# Minibinder variants against a YukD-family protein from Limosilactobacillus

The target was a YukD-family type VII secretion protein from Limosilactobacillus, or possibly one domain of it.

Target sequence: MATTPLMRISIQLHGQTWDLQIPRQMTLTNLATQLPDALAGLRVSLPPRFTLAITNKRLVVDRRSALGNYPLNDGDQLRVISHEV

Starting minibinder, 66 residues: MIIIEVTKHAVFAHRVGSNKIAILPLPKSKRKRRELVREVIRYMRSLYGPDEEVEIIDKDGLLENN

A model of the two together, with the target as the first chain:
Amino acid sequence: MATTPLMRISIQLHGQTWDLQIPRQMTLTNLATQLPDALAGLRVSLPPRFTLAITNKRLVVDRRSALGNYPLNDGDQLRVISHEV
Amino acid sequence: MIIIEVTKHAVFAHRVGSNKIAILPLPKSKRKRRELVREVIRYMRSLYGPDEEVEIIDKDGLLENN
């Protein structure tokens, strides 16, 4: 059975670039929720509170809308924005 | 080695030493979860070799009928 369509987007953390393959229906909210568990197995840490934003784009991205609905290209990157409290 | 981690939030897959990671939604039925894992294994072995070792981490028993 065919899998859900995937898209590729990068995230830069601790001087490294990670290539994420995520479903096109993934939202920024869902991705932020999953990212700590995904990176824990790779021993990559994240701030205790953070959000995700698209870098170098003038896109208004609804955090609950599917990322695949936006004109994102390979090489577009997510930025981790720390909300330390 | 290919590591597939099944959690109640998502299925994560990566190859040790790679900077690539897949994040997939967890299917609601255990049958579809097992089908997804088999498909992920097939896909990653198509990329890295048919004999690539696979480790499945399912601490909560989300693939098992119990």

The site centred on the target strand running from Q16 to P23. On one side lay a helical surface carrying Q34, D37, A38 and L42, and on the other lay the N-terminal residues M1 and L6.

In the starting design, the binder's third strand paired with that target strand, with backbone hydrogen bonds from binder N19, I21 and I23 to target D19 and Q21. Binder F12 and H14, on the second strand, faced the helical surface. All structures and outcomes here came from computation, and none was measured.

## 1. A10G and A22L

The first variant combined A10G with A22L and ranked far worse than the starting design. Binder A10, on the second strand, had only grazed target Q34, and binder A22, on the third, had only grazed target Q21. After the swaps, the binder could not be placed reliably on the target. Glycine may have loosened the sheet, but this variant could not separate the two effects. Neither swap was kept.

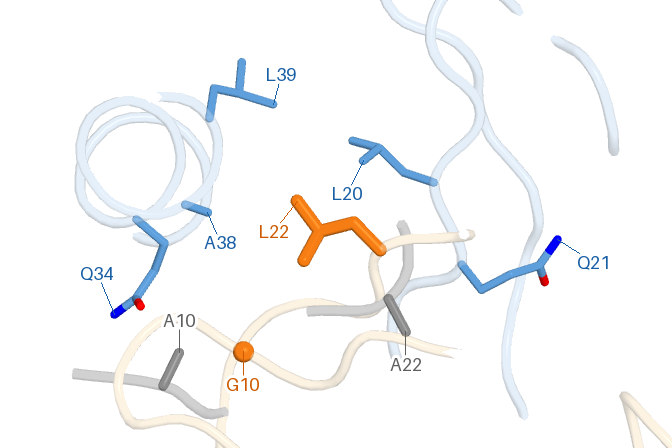
A10G and A22L near target L20, Q21, Q34 and A38, with old side chains in gray, new ones in orange and target residues in blue. Throughout, dashed lines are the polar contacts of just the one model drawn; the description keeps to bonds found in a majority of the models.

## 2. F12Y and K20M

With F12Y and K20M, the modelled interface improved. The tyrosine still lay against target D37 and A38, and it added hydrogen bonds to Q34, including its backbone. On the third strand, binder K20 had formed a salt bridge with target D19 while sitting near the like charge of target R8. Methionine instead packed against target D19 and Q21.

Relief of charge repulsion or the new hydrogen bonds could have explained the gain, which came even though binder I21 lost contact with target L20 and L42. This variant became the best design so far.

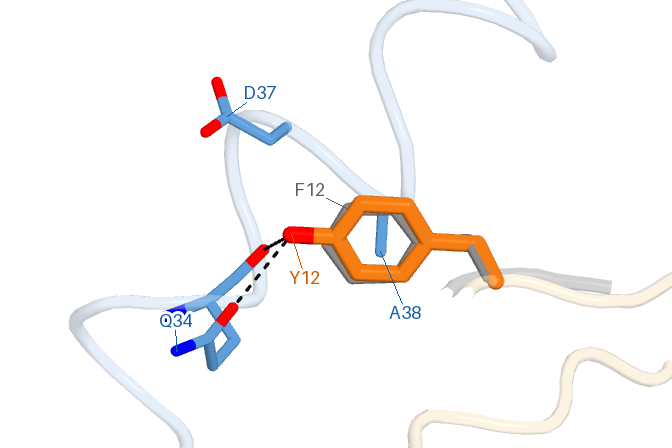
F12Y beside target Q34, D37 and A38.

## 3. L24E

L24E was predicted to be strongly deleterious. Binder L24, on the third strand, had rested on target L6, whereas glutamate only brushed target M1, L6 and P23. A carboxylate was probably a poor match for this nonpolar patch. New packing between binder Y43 and target Q21 did not compensate, and leucine stayed.

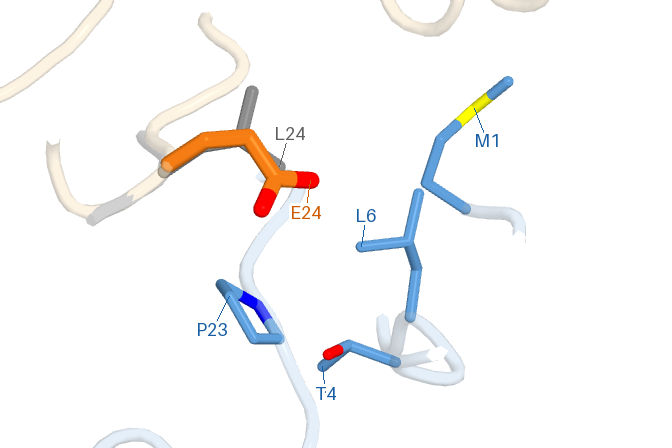
L24E with target M1, T4, L6 and P23.

## 4. M20N

Predicted binding was weaker with M20N. Binder M20 had spanned target D19 and Q21, but asparagine reached only D19. The shorter, more polar side chain probably covered the target strand less well, and methionine was retained.

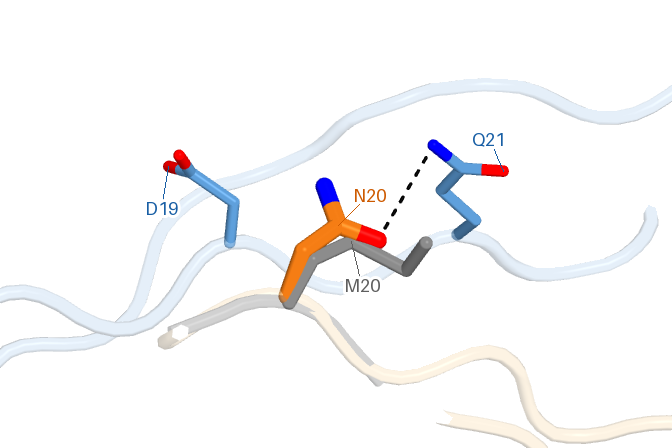
M20N opposite target D19 and Q21.

## 5. H14R and I21V

Together, H14R and I21V were predicted to be neutral. Arginine kept the histidine's contact with target L42, and it also packed against target G41 and hydrogen-bonded to its backbone. Valine preserved the backbone pairing with target D19 and Q21, while its side-chain contact moved from target A38 to L42. Both isoleucine and valine are beta-branched and suit a strand, which may explain the tolerance. The best design so far was unchanged.

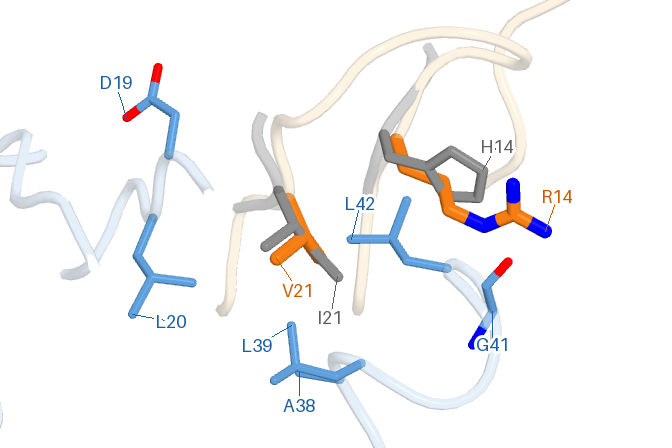
H14R and I21V among target D19, L20, A38, G41 and L42.

## 6. A22L

On its own, A22L had a positive predicted effect. Where alanine had scarcely reached target Q21, leucine packed against target M1, L6 and Q21, apparently filling space between the paired strands and the target's N-terminal segment. Next door, binder I21 exchanged its contact with target A38 for W18, L20 and L42.

The swap was carried forward. It also suggested that A10G had been the liability in the first variant, although the binder now differed at positions 12 and 20 as well.

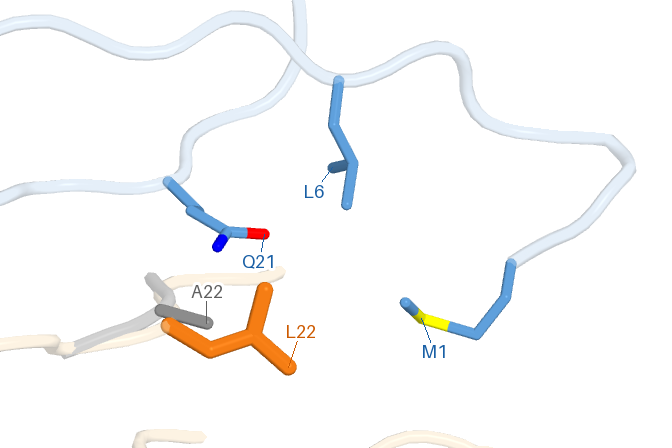
A22L with target M1, L6 and Q21.

## 7. M20H

M20H ranked worse than the best design so far. Histidine hydrogen-bonded to target D19 and Q21 and still packed on Q21, but it gave up methionine's packing on D19. Binder L22 also lost target L6, amid other shifts that included new contact between binder P25 and target P23. Hydrogen bonds must compete with water, so these may have been worth less than the packing they replaced. Methionine remained.

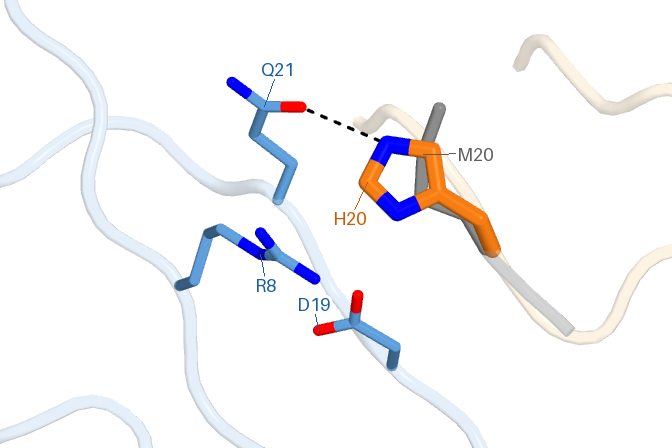
M20H near target R8, D19 and Q21.

## 8. Y12F and M20L

Pairing Y12F with M20L left predicted binding about the same. Phenylalanine lost the hydrogen bond to the backbone of target Q34 but still covered Q34, D37 and A38. Leucine lay against target R8 and D19, where methionine had met D19 and Q21.

Elsewhere, binder N19 gained a hydrogen bond to target D19, binder Y43 lost its hydrogen bond to target Q21, and binder L22 left target L6. Another aliphatic residue thus seemed acceptable at binder position 20, at least in this pairing. The variant was not adopted.

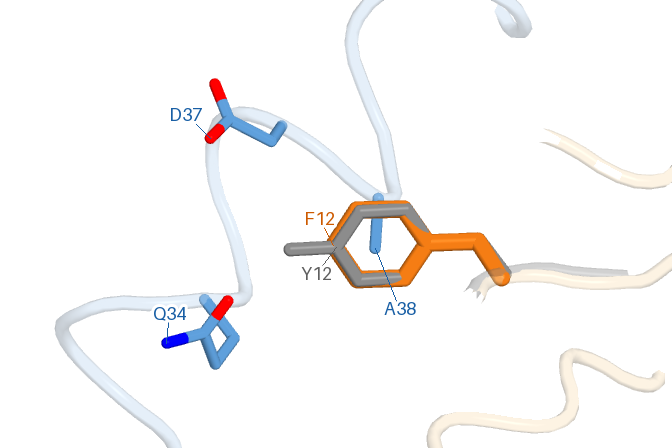
Y12F against target Q34, D37 and A38.

## 9. Y12F and S18V

The combination of Y12F and S18V was predicted to be beneficial. Phenylalanine kept target D37 and A38 but lost both its packing and its hydrogen bond at Q34. In the binder loop before the third strand, valine touched target W18 as lightly as serine had.

Binder I21 returned to target A38 from W18 and L20, binder Y43 gained packing on target Q21, and binder N19 lost its hydrogen bond to the backbone of target T17. These contacts did not clearly explain the gain, and neither swap was tested alone. Both entered the best design so far.

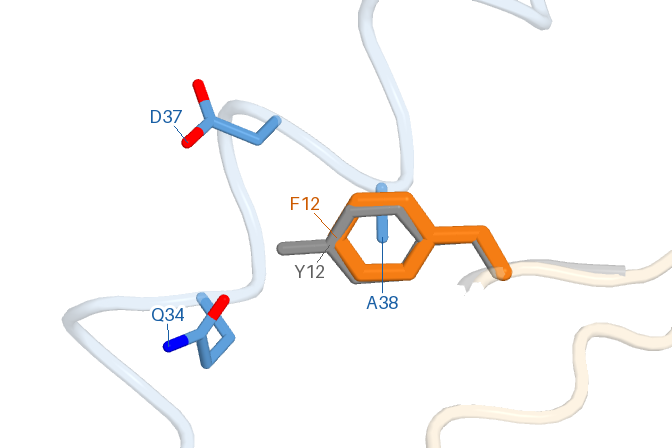
Y12F with target Q34, D37 and A38 alongside.

## 10. M20P and I23L

The modelled interface deteriorated sharply with M20P and I23L. Proline contacted target R8, D19, L20 and Q21, but the neighbouring binder N19 lost its backbone hydrogen bond to target D19 and its packing on W18. Leucine at binder position 23 stayed paired with target Q21 and packed on I22, while trading A38 for Q34.

Binder T7 and H9 gained contacts with target D37 and T33 respectively, suggesting a shifted pose. Proline restricts the backbone and lacks an amide hydrogen, so it may have distorted the strand, though leucine could also have contributed. Both swaps were dropped.

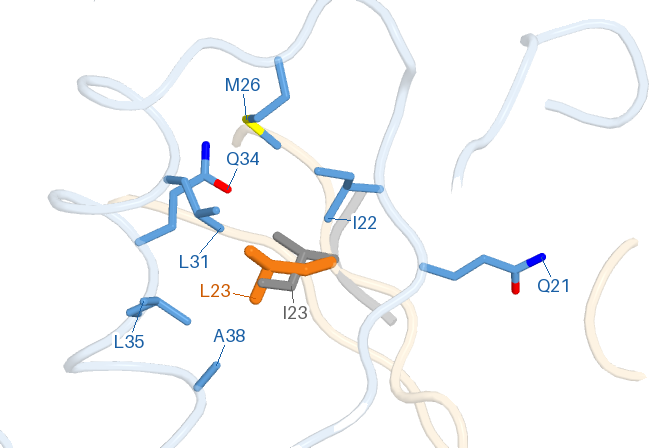
I23L among target Q21, I22, Q34, L35 and A38.

## 11. I21Q and I23T

The variant carrying I21Q and I23T ranked far worse. Both binder isoleucines had made backbone hydrogen bonds to the target strand and packed on target A38, with I23 also meeting target I22. With polar residues at both positions, no reliable bound arrangement emerged. Glutamine and threonine can make the same backbone bonds, so the pairing probably needed hydrophobic support from at least one of these side chains. The isoleucines were retained.

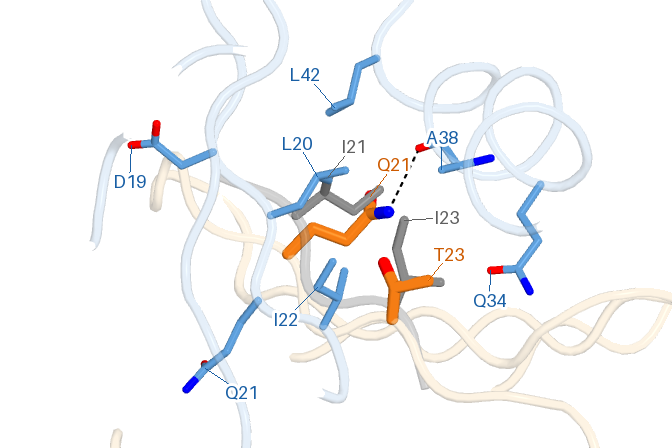
I21Q and I23T near target D19, Q21, I22, A38 and L42.

## 12. N19S and E39L

N19S with E39L had a large negative predicted effect. Serine preserved the asparagine's packing on target W18 and its backbone bond to target D19. On the binder's first helix, E39 had only skimmed target M1, and leucine made no consistent contact.

Binder I21 and I23 both lost target A38, and binder Y43 lost packing on target Q21, although binder F12 and I21 gained other contacts. The contacts at the swapped positions did not explain so large a drop, which may have been indirect. The pair was set aside.

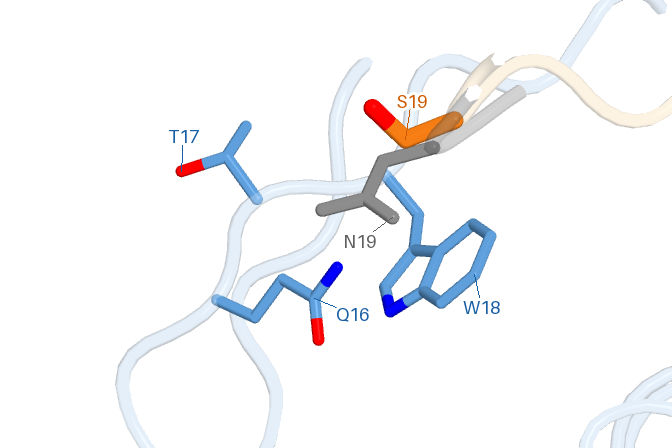
N19S beside target Q16, T17 and W18.

## 13. H14Y and I23L

H14Y and I23L together weakened predicted binding. Tyrosine packed on target L42, as histidine had. Leucine kept the backbone bond to target Q21 but left target I22 and A38 for Q34, and binder I21 lost A38 too.

As in variant 10, binder T7 and H9 came into contact with target D37 and T33. The recurrence suggested that leucine at binder position 23 changed how the sheet sat on the target helix, although that swap was never isolated. The best design so far stood.

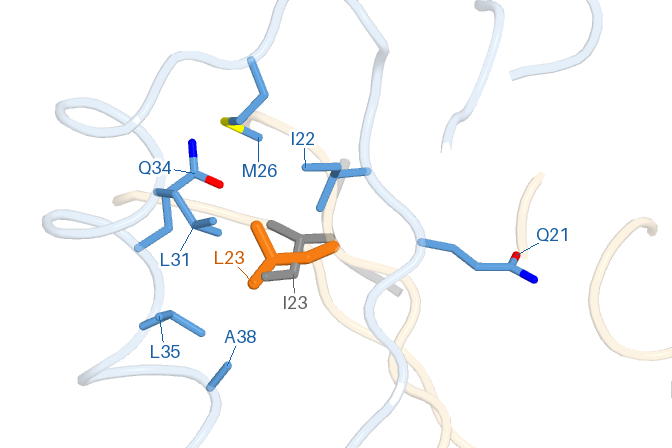
I23L with target Q21, I22, L31, Q34 and A38.

## 14. E39A

E39A was predicted to be neutral. Alanine packed against target M1, which glutamate had hardly reached, while binder L24 lost its own contact with M1. One contact may simply have replaced the other, and the charge at binder position 39 appeared dispensable. The swap was not carried forward.

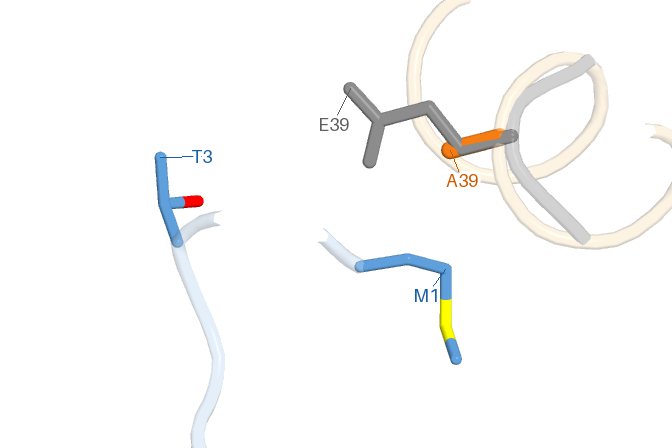
E39A near target M1 and T3.

## 15. F12D

With F12D, the design ranked about the same. Aspartate kept the contact with target A38 but lost D37, and binder I23 lost target I22. Meanwhile, binder T7 settled against target D37, and binder H9 against target T33 and Q34. Replacing a ring with an acid near target D37 might have been expected to hurt, but the new contacts may have compensated. Phenylalanine stayed.

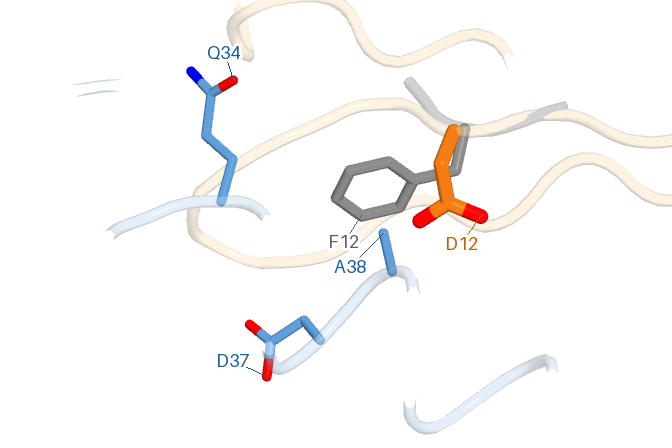
F12D facing target Q34, D37 and A38.

## 16. N19Q

N19Q made little difference to predicted binding. Glutamine retained the packing on target W18 and the backbone bond to target D19, and it added a hydrogen bond to the backbone of target T17. Such a bond from a loop may have gained little over bonding to water. Asparagine was kept.

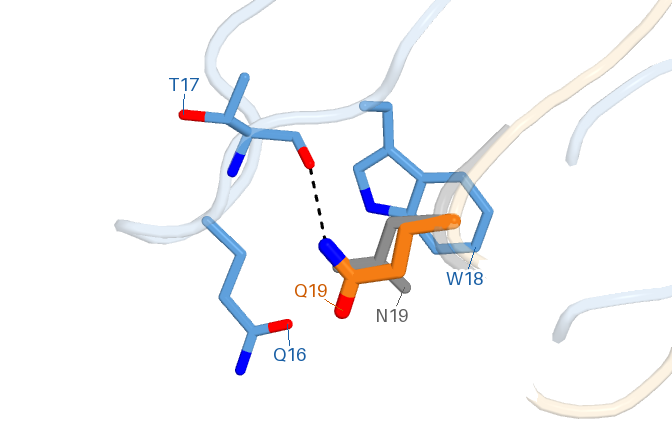
N19Q alongside target Q16, T17 and W18.

## 17. H14M and M20W

The pair H14M and M20W was predicted to be deleterious. Each new side chain kept its predecessor's partners: target L42 for methionine, and target D19 and Q21 for tryptophan. Around them, binder L22 lost target L6, binder I21 moved from target A38 to W18, and binder F12 moved from target D37 to Q34. The bulky indole may have unsettled nearby packing, but its effect could not be separated from that of H14M. Neither swap was retained.

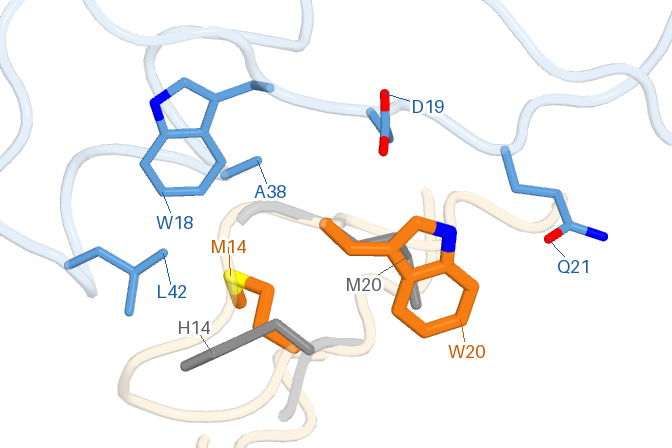
H14M and M20W with target W18, D19, Q21, A38 and L42.

## 18. E39D and Y43I

Predicted binding was much weaker with E39D and Y43I. Aspartate, like glutamate, made only glancing contact with target M1. Binder Y43 had reached from the first helix to pack on target M1, L6 and Q21 and to hydrogen-bond with Q21, whereas isoleucine held no lasting contact. Since E39A had been neutral, losing the tyrosine was the likelier cause, although aspartate may also have weakened the helix. The variant was rejected.

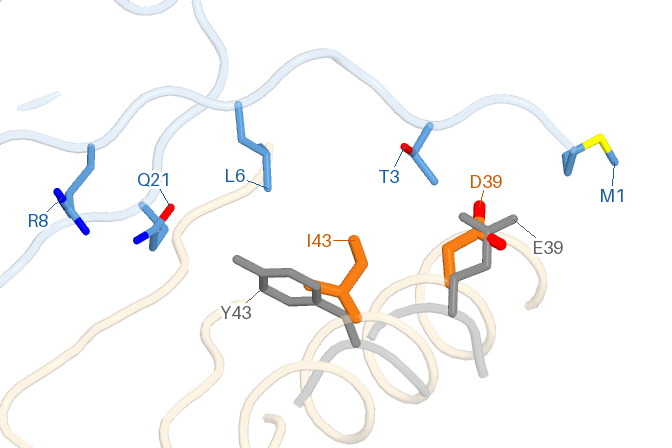
E39D and Y43I near target M1, T3, L6, R8 and Q21.

## The final design and what the predictions favored

Variant 9 was the best design overall. It differed from the start by S18V, K20M and A22L, ranked far better, and had a confidently predicted interface.

Final sequence: MIIIEVTKHAVFAHRVGVNMILILPLPKSKRKRRELVREVIRYMRSLYGPDEEVEIIDKDGLLENN

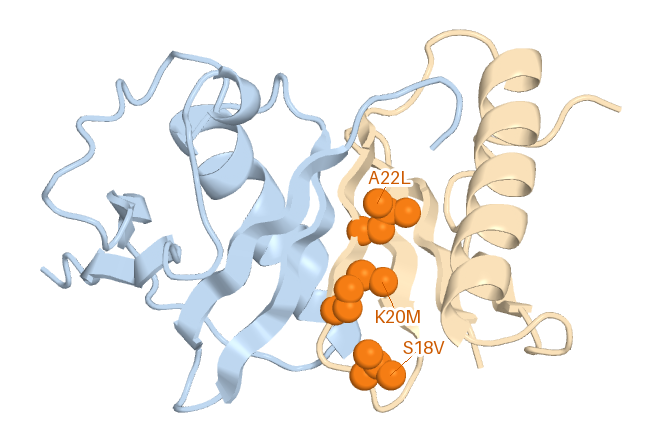
The whole final complex, with the target in pale blue, the binder in pale orange and side chains that differ from the start as orange spheres.

The predictions favored a binder strand paired through its backbone with target D19 and Q21, with hydrophobic packing on both faces. Binder positions 19, 21 and 23 supplied the pairing. Toward target I22 and A38, the preferred side chains were beta-branched and nonpolar, with isoleucine at binder positions 21 and 23 and valine tolerated at 21 alongside H14R.

On the other face, the patch around target M1, L6, Q21 and P23 favored leucines at binder positions 22 and 24 and, probably, the long aromatic reach of binder Y43. Binder position 20 favored a flexible nonpolar residue, with methionine ranking above asparagine and histidine. Binder position 12 was more permissive, and the swaps N19Q and E39A were neutral.

The predictions disfavored a negative charge at binder position 24 and polar residues at 21 and 23 together. Variants with glycine or proline in the binder's strands, leucine at 23, tryptophan at 20, or N19S with E39L also ranked worse, though all of that evidence came from paired swaps. Extra side-chain hydrogen bonds were no reliable route to stronger predicted binding, and the only single swap that improved the design added nonpolar packing beside the paired strands.